Designing a nanobody against an Hpt domain

A phenylalanine with an arginine right beside it marks a largely helical site on the target, an Hpt domain-containing protein from Caulobacteraceae. The binder is a nanobody (VHH).

Target sequence: MSTDPLAALKRRFLDRCREDHDRLTAGLAGEELDRLVHRLAGIAGSFGFVELGETAARIDMARSEGVMPSRGDLEALSRALEALRDPDRSGAR

Starting nanobody: QVQLQESGGGLVQPGGSLRLSCAASGTIFGSNILGWYRQAPGKERELVASIVGDEFTGYAESVEGRFTISRDNVKNTLYLQMNSLKPEDTAMYYCRDFSSGSWGQGTQVTVSS

Structure prediction before any mutation:
């Protein structure tokens, strides 16, 4: 059990990312996808996950402008979230 | 330049409650990690609670279950609700914005019978 508040904060974020990846794999779309990418765009960089945050931001911008996100960005989002499930790649233990 | 000002400290008996506030003079984005530190006499400052966005929080084990960090983005204010206070919670409490690195001047909390 961690006594470091920042480590606890990061762990909760990573748990949510695991849930996000599961939901994407299950076909998440529409407004729920919008909320997911908006959250990631806002806070992933704060944890040092810059690529995740930037990919989410591109999707968020496309959706807010009524433009279809590129397939490449959607695939990159899924791969980045999948990678965070690996403790060695996320920095979690 | 973000300027931070804490308030709400005071003298309270063990078991009591206090709510600390931290008002910010600049924009604090929801993506900023914010935190409450405390420093007891003769000790280093320690982070006791942190928050990012409106739902991701973290606590030191010594305060978990007793303290709640929260924020009001409209009022640009960070809060620390402290319940079930103990003498070992006696310290100067500081808020911090991790993005700017800014600190407040601190507010004293004294828990004494």
């Amino acid at each position: 059990m961690s006594t470091d508040p920042l480590a606890a904060l990061k762990r909760r974020f990573l748990d949510r990312c695991r849930e996000d990846h599961d939901r994407l794999t299950a076909g998440l779309a529409g407004e729920e996808l919008d909320r997911l990418v908006h959250r990631l765009a806002g806070i992933a960089g704060s944890f040092g996950f810059v690529e995740l945050g930037e990919t989410a931001a591109r999707i968020d911008m496309a959706r807010s402008e009524g433009v279809m996100p590129s397939r490449g960005d959607l695939e990159a989002l899924s791969r980045a979230l999948e990678a965070l499930r690996d403790p060695d790649r996320s920095g979690a233990r | 330049q973000v300027q931070l000002q804490e308030s709400g400290g005071g003298l309270v008996q063990p078991g009591g409650s206090l709510r600390l506030s931290c008002a910010a003079s600049g924009t604090i984005f929801g993506s900023n990690i914010l935190g409450w530190y405390r420093q007891a006499p003769g000790k280093e400052r320690e982070l006791v609670a942190s928050i990012v966005g409106d739902e991701f929080t973290g606590y030191a084990e010594s305060v978990e279950g007793r303290f709640t960090i929260s924020r009001d983005n409209v009022k640009n204010t960070l809060y620390l609700q402290m319940n079930s206070l103990k003498p070992e919670d006696t310290a100067m409490y500081y808020c911090r914005d991790f993005s700017s690195g800014s600190w407040g001047q601190g507010t004293q909390v004294t828990v004494s019978s």

Residues are numbered sequentially along each chain, without an antibody numbering scheme. However believable they seem, the structures and binding effects here are computed, not measured.

That phenylalanine is the target's F13. At the start, the binder's CDR2 loop reaches it with F56, while E55 pairs with target R16 and V52 rests against target L9, I43 and F47. Each trial mutates the baseline, the best nanobody so far.

1. What does S31F+I51Y do? S31 in CDR1 grazes target G42, I43 and S46, and I51 in CDR2 grazes target L9. Result: predicted binding is weaker, and the baseline stays. The model cannot place the variant reliably. Either aromatic ring may need more room than its position offers.

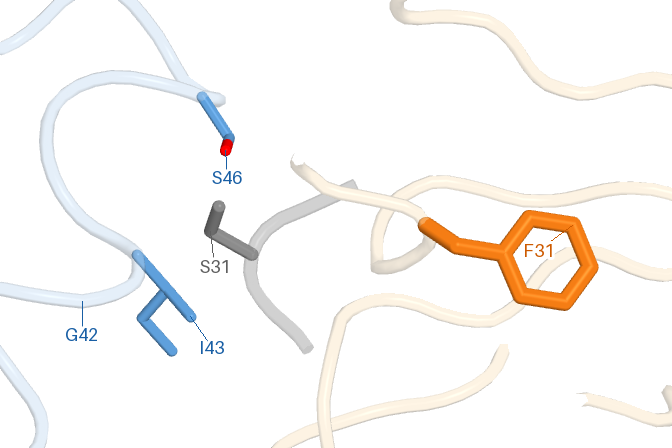
S31F overlaid on the earlier pose near target G42, I43 and S46, with the old side chain gray, the new one orange and target residues blue. Each close-up shows one of several predicted models, with close polar atoms joined by dashes; the text follows the consensus of the predictions, so the two can differ.

2. How does S50W+F56V fare? In CDR2, S50 hydrogen-bonds to the backbone of target P5, and F56 lies against target R12, F13, R16, R39 and I43. Result: it scores far below the baseline and is dropped. No dependable pose emerges. Tryptophan may crowd the start of the target's helix, and valine probably covers much less surface than a ring.

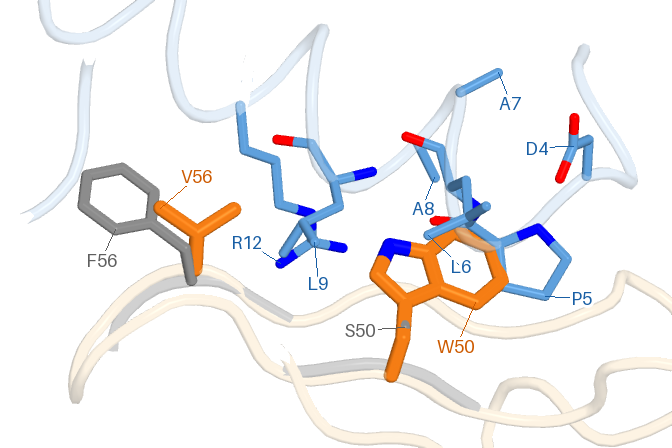
F56V and S50W overlaid on the earlier pose, near target P5, L6, L9 and R12.

3. What about S50I+G58R? S50 holds its hydrogen bond to target P5, while G58, also in CDR2, only brushes target P5, A8 and L9. Result: the variant is much less likely to bind, by the model, and is set aside. Its placement is uncertain. Isoleucine lacks serine's hydroxyl, and arginine brings bulk and charge to a nonpolar patch, so either could be responsible.

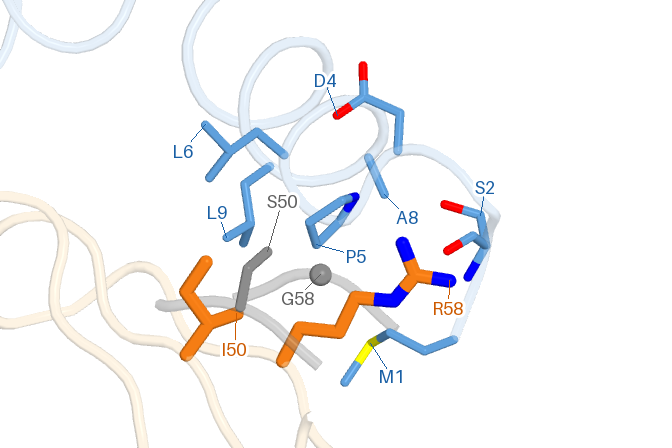
G58R and S50I near target P5, L6, A8 and L9.

4. What follows from S31T+Y59I? S31 lightly contacts target G42, I43 and S46, and Y59, at the end of CDR2, skims target T3 and P5. Result: predicted binding is about the same, so the baseline stands. T31 meets target G42 and makes a backbone hydrogen bond to S46, while I59 still skims P5. The binder's E64 loses its salt bridge to target R12, perhaps offsetting the gains.

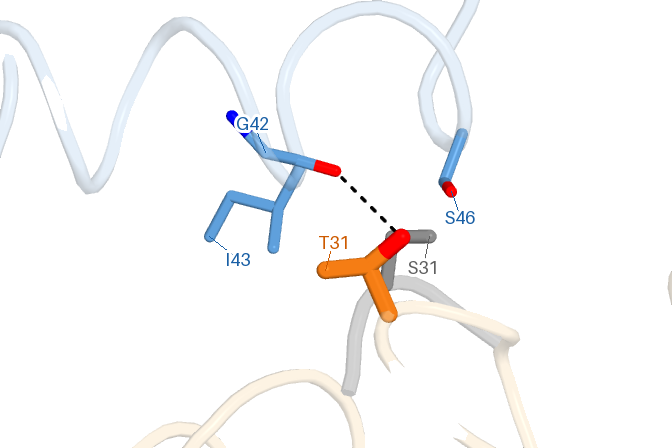
S31T beside target G42, I43 and S46.

5. How does the model judge F56E+Y59F? F56 covers the patch around target F13, whereas Y59 has only glancing contact with target T3 and P5. Result: predicted binding is far weaker, and neither mutation is kept. The complex has no reliable arrangement. Glutamate might seem suited to the nearby arginines, but it cannot replace a ring against target F13 and I43. That is the likelier cause, though the mutations are not tested separately.

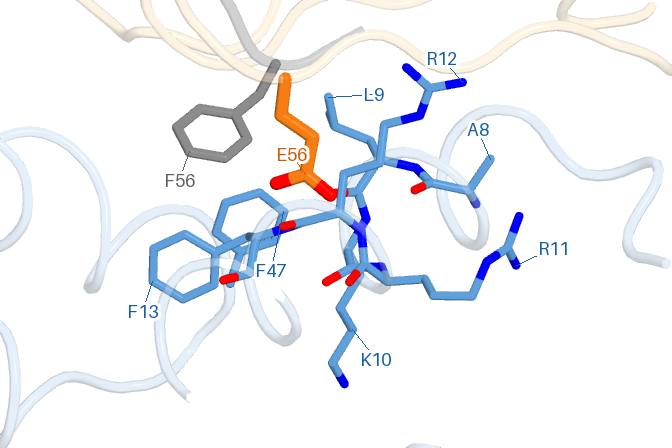
F56E overlaid on the earlier pose, near target L9, R12, F13 and F47.

6. What happens with S31A+G58A? S31 is at the edge of target G42, I43 and S46, and G58 at the edge of P5, A8 and L9. Result: this pair scores above the baseline and replaces it. A31 makes a backbone hydrogen bond to target S46, and A58 nestles against P5, A8 and L9. The binder's I33 gains contact with target F47, although E64 loses its salt bridge to R12. The new methyl at 58 plausibly fills a small hollow, but either mutation could contribute.

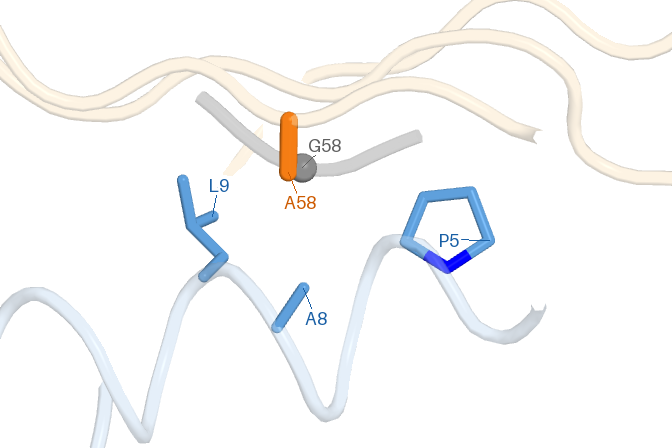
G58A beside target P5, A8 and L9.

7. What does A31G change? A31 hydrogen-bonds to target S46 through its backbone. Result: the variant is more likely to bind, by the model, and becomes the baseline, carrying G31 and A58. The same hydrogen bond remains, so the contacts do not explain the gain. Glycine's flexibility may let CDR1 settle more comfortably.

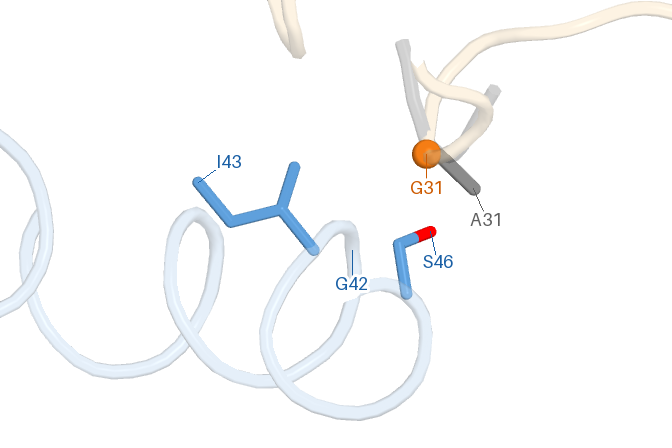
A31G beside target G42, I43 and S46.

8. Where does E55W lead? In this baseline, E55 forms salt bridges with both R16 and R39 of the target. Result: predicted binding is much weaker, so E55 stays. W55 leans on target R39 and I43 but cannot pair with a positive charge. The binder also loses the G31 bond to target S46, the I33 contact with F47 and the contact of framework residue L47 with L6. This suggests that the acid helps position the whole interface.

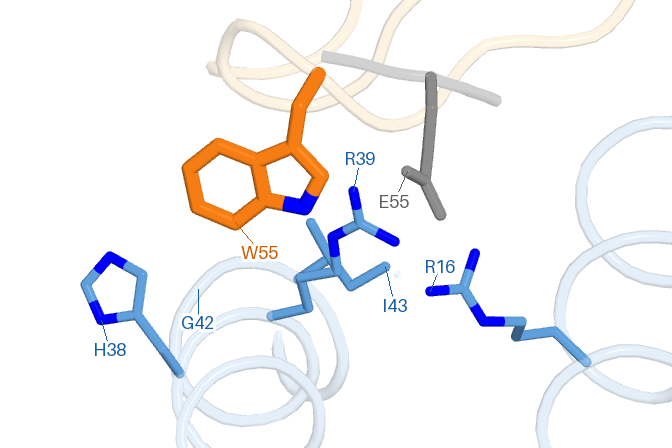
E55W near target R16, R39 and I43.

9. What comes of Y59H+F98M? Y59 brushes target P5, and F98 in CDR3 rests on target L6. Result: predicted binding is stronger, and both mutations join the baseline. H59 still brushes P5, M98 keeps the L6 contact, and the binder's A60 regains a contact with P5. Flexible methionine may fit the leucine more easily than a rigid ring, but neither mutation is tested alone.

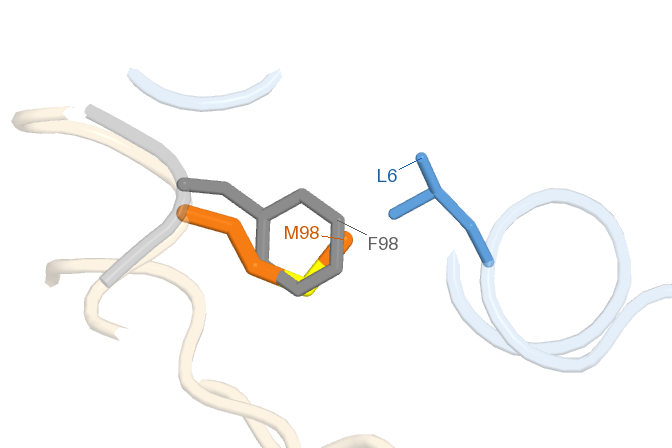
F98M beside target L6.

10. How does N32Y+I51P compare? N32 in CDR1 has marginal contact with target S46, as I51 does with target L9. Result: it scores far below the baseline and is discarded. The model finds no convincing way to seat it. Proline could distort the strand leading into CDR2, or tyrosine could crowd CDR1.

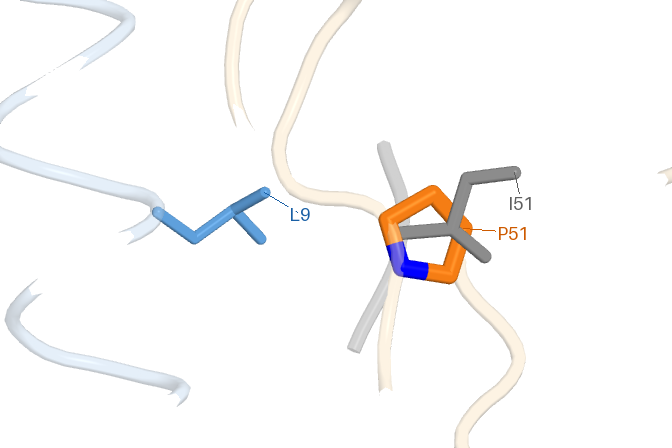
I51P overlaid on the earlier pose, near target L9.

11. What is the effect of G30R+A58V? G30 in CDR1 has no consistent contact with the target, while A58 sits against target P5, A8 and L9. Result: the pair is far less likely to bind, by the model, and is not kept. R30 hydrogen-bonds to target H38, and V58 touches the same residues as alanine. However, binder I33 loses target F47, L47 loses L6, and S50 loses its bond to P5. Valine may be wedging the surfaces apart.

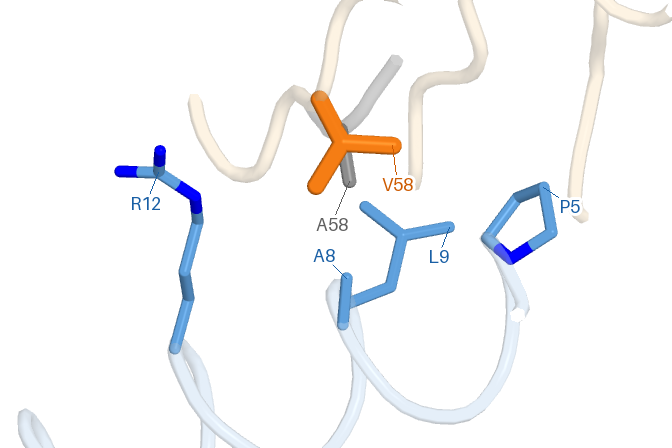
A58V near target P5, A8, L9 and R12.

12. What does G30R do alone? G30 makes no lasting contact with the target. Result: it scores level with the baseline, which keeps G30. R30 makes no lasting contact either, and the bond to target H38 does not recur. This points to A58V as the problem in the previous trial.

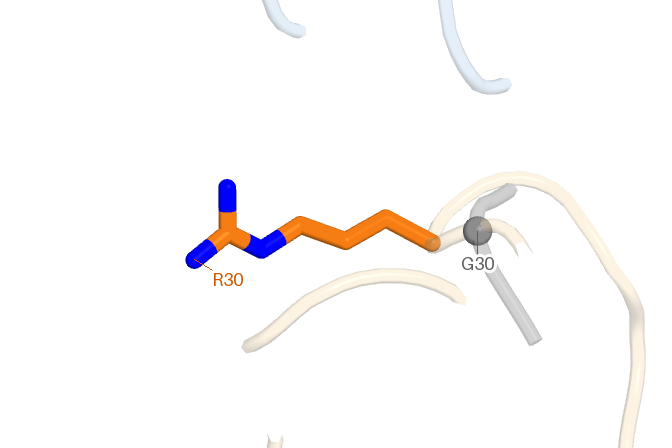
G30R, with no target residue close enough to be drawn.

13. What about V52I+S99A? V52 lies against target L9, I43 and F47, and S99 in CDR3 grazes target S46. Result: predicted binding is essentially unchanged, and so is the baseline. I52 keeps the same partners, A99 has no regular target contact, and the binder's I33 adds target L9. The hydrophobic patch apparently accepts one more carbon at 52 without clear benefit.

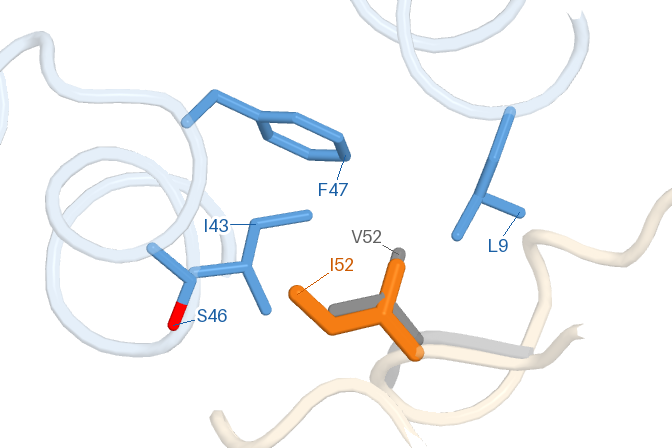
V52I near target L9, I43, S46 and F47.

14. How does V52Y+A58M turn out? Both old residues touch target L9, with V52 also reaching I43 and F47, and A58 reaching P5 and A8. Result: the variant scores far below the baseline and goes no further. Its position on the target is unresolved. Both replacements are much larger, so overfilling the space around L9 is a reasonable explanation.

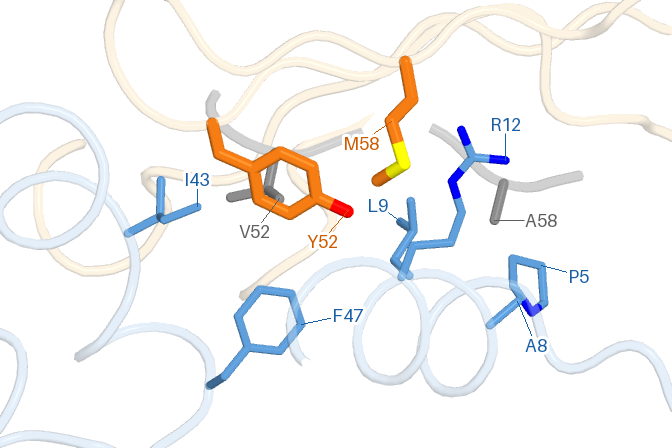
V52Y and A58M overlaid on the earlier pose, near target P5, A8, L9, I43 and F47.

15. What does F56W+S99T bring? F56 spans target R12, F13, R16, R39 and I43, and S99 only just reaches target S46. Result: predicted binding is much weaker, and the baseline holds. T99 contacts and hydrogen-bonds to S46, while W56 keeps the old partners except R39. Binder E55 loses both salt bridges, and S50 loses its bond to target P5. The larger ring may disturb the arginines, though T99 could share the blame.

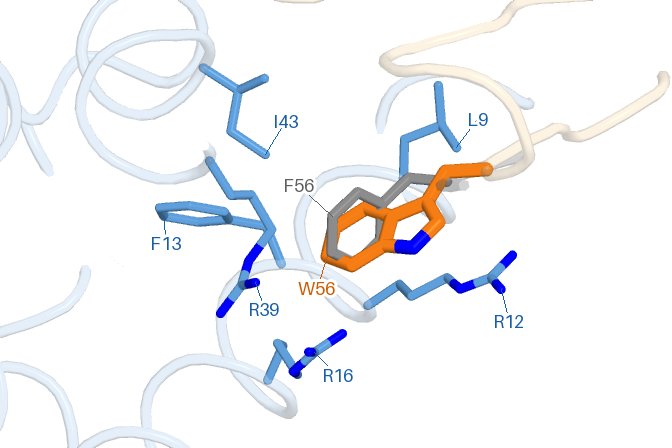
F56W near target R12, F13, R16, R39 and I43.

16. What happens with A58G+M98Y? A58 meets target P5, A8 and L9, and M98 meets target L6. Result: by the model, this variant is much less likely to bind, and it is dropped. No trustworthy pose is found. Glycine gives up the methyl contact, but the starting design also has G58 and does find a pose, so tyrosine's polar tip may add to the trouble.

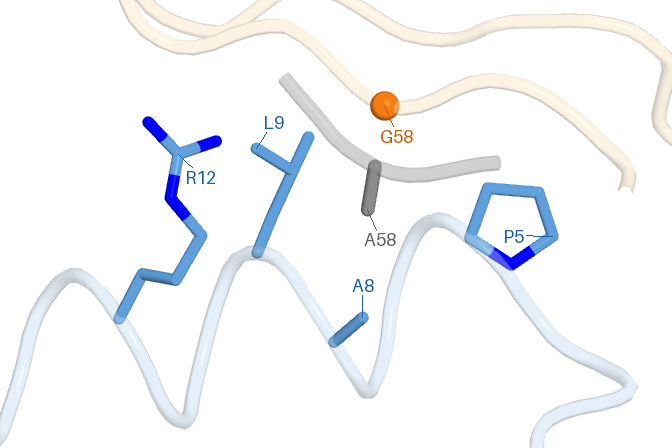
A58G overlaid on the earlier pose, near target P5, A8, L9 and R12.

17. How does A58V fare alone? A58 sets its methyl against target P5, A8 and L9. Result: it scores far below the baseline, so alanine stays. This time the model cannot settle on a pose. Valine alone is enough to cause the drop, suggesting a hollow too tight for a branched side chain.

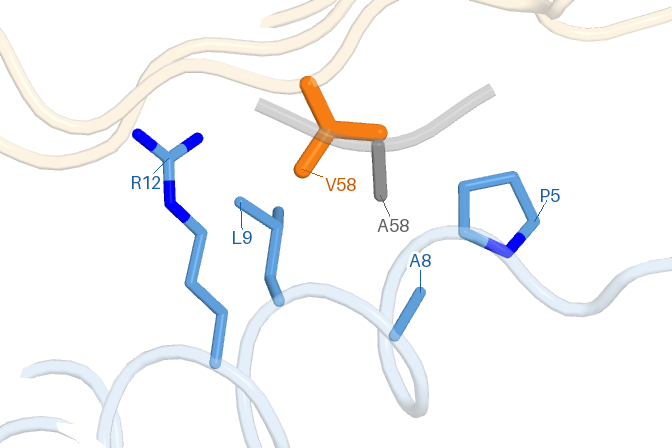
A58V near target P5, A8, L9 and R12.

18. What does I33V+S99R do? I33 in CDR1 rests against target L6, S46 and F47, while S99 skims S46. Result: predicted binding is far weaker, and the baseline is retained. R99 hydrogen-bonds to S46, but V33 only grazes target L6, L9 and S46 and loses F47. The polar gain probably fails to repay the lost hydrophobic contact, although arginine may carry its own cost.

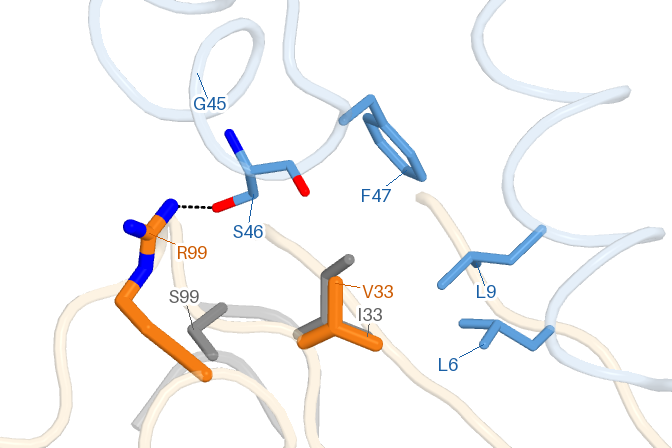
I33V and S99R near target L6, L9, S46 and F47.

The best design overall comes from trial 9 and differs from the start by S31G+G58A+Y59H+F98M. It scores far above the starting nanobody, and the model is moderately confident in its interface.

Final nanobody: QVQLQESGGGLVQPGGSLRLSCAASGTIFGGNILGWYRQAPGKERELVASIVGDEFTAHAESVEGRFTISRDNVKNTLYLQMNSLKPEDTAMYYCRDMSSGSWGQGTQVTVSS

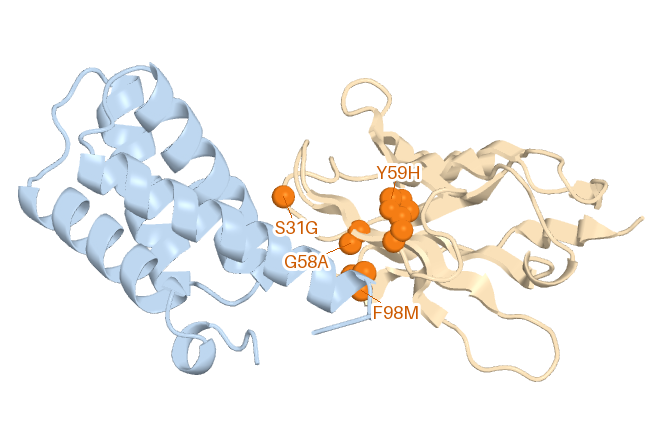
The final complex, with the target pale blue, the binder pale orange and side chains that differ from the start as orange spheres.

For this target, the predictions favor a closely fitted CDR2. Binder position 56 suits phenylalanine, lying against target F13, I43 and the surrounding arginines, with glutamate at 55 to pair with R16 and R39. Alanine at 58 fits target P5, A8 and L9, and valine or isoleucine at 52 covers L9, I43 and F47. Serine at 50 bonds to the backbone of target P5, and the backbone of binder T57 bonds to target R12.

Around this core, the model favors glycine at 31, bonded to target S46, and isoleucine at 33, reaching F47. Binder L47, A60 and M98 cover target P5 and L6, with M98 supported only in combination with H59.

The clearest changes to avoid are valine at 58 and tryptophan in place of the acid at 55. Evidence from paired mutations also argues against bulky residues at 50 and 52, replacing F56, and shortening I33. New hydrogen bonds from binder positions 30 or 99 do not rescue predicted binding when the central contacts are disturbed.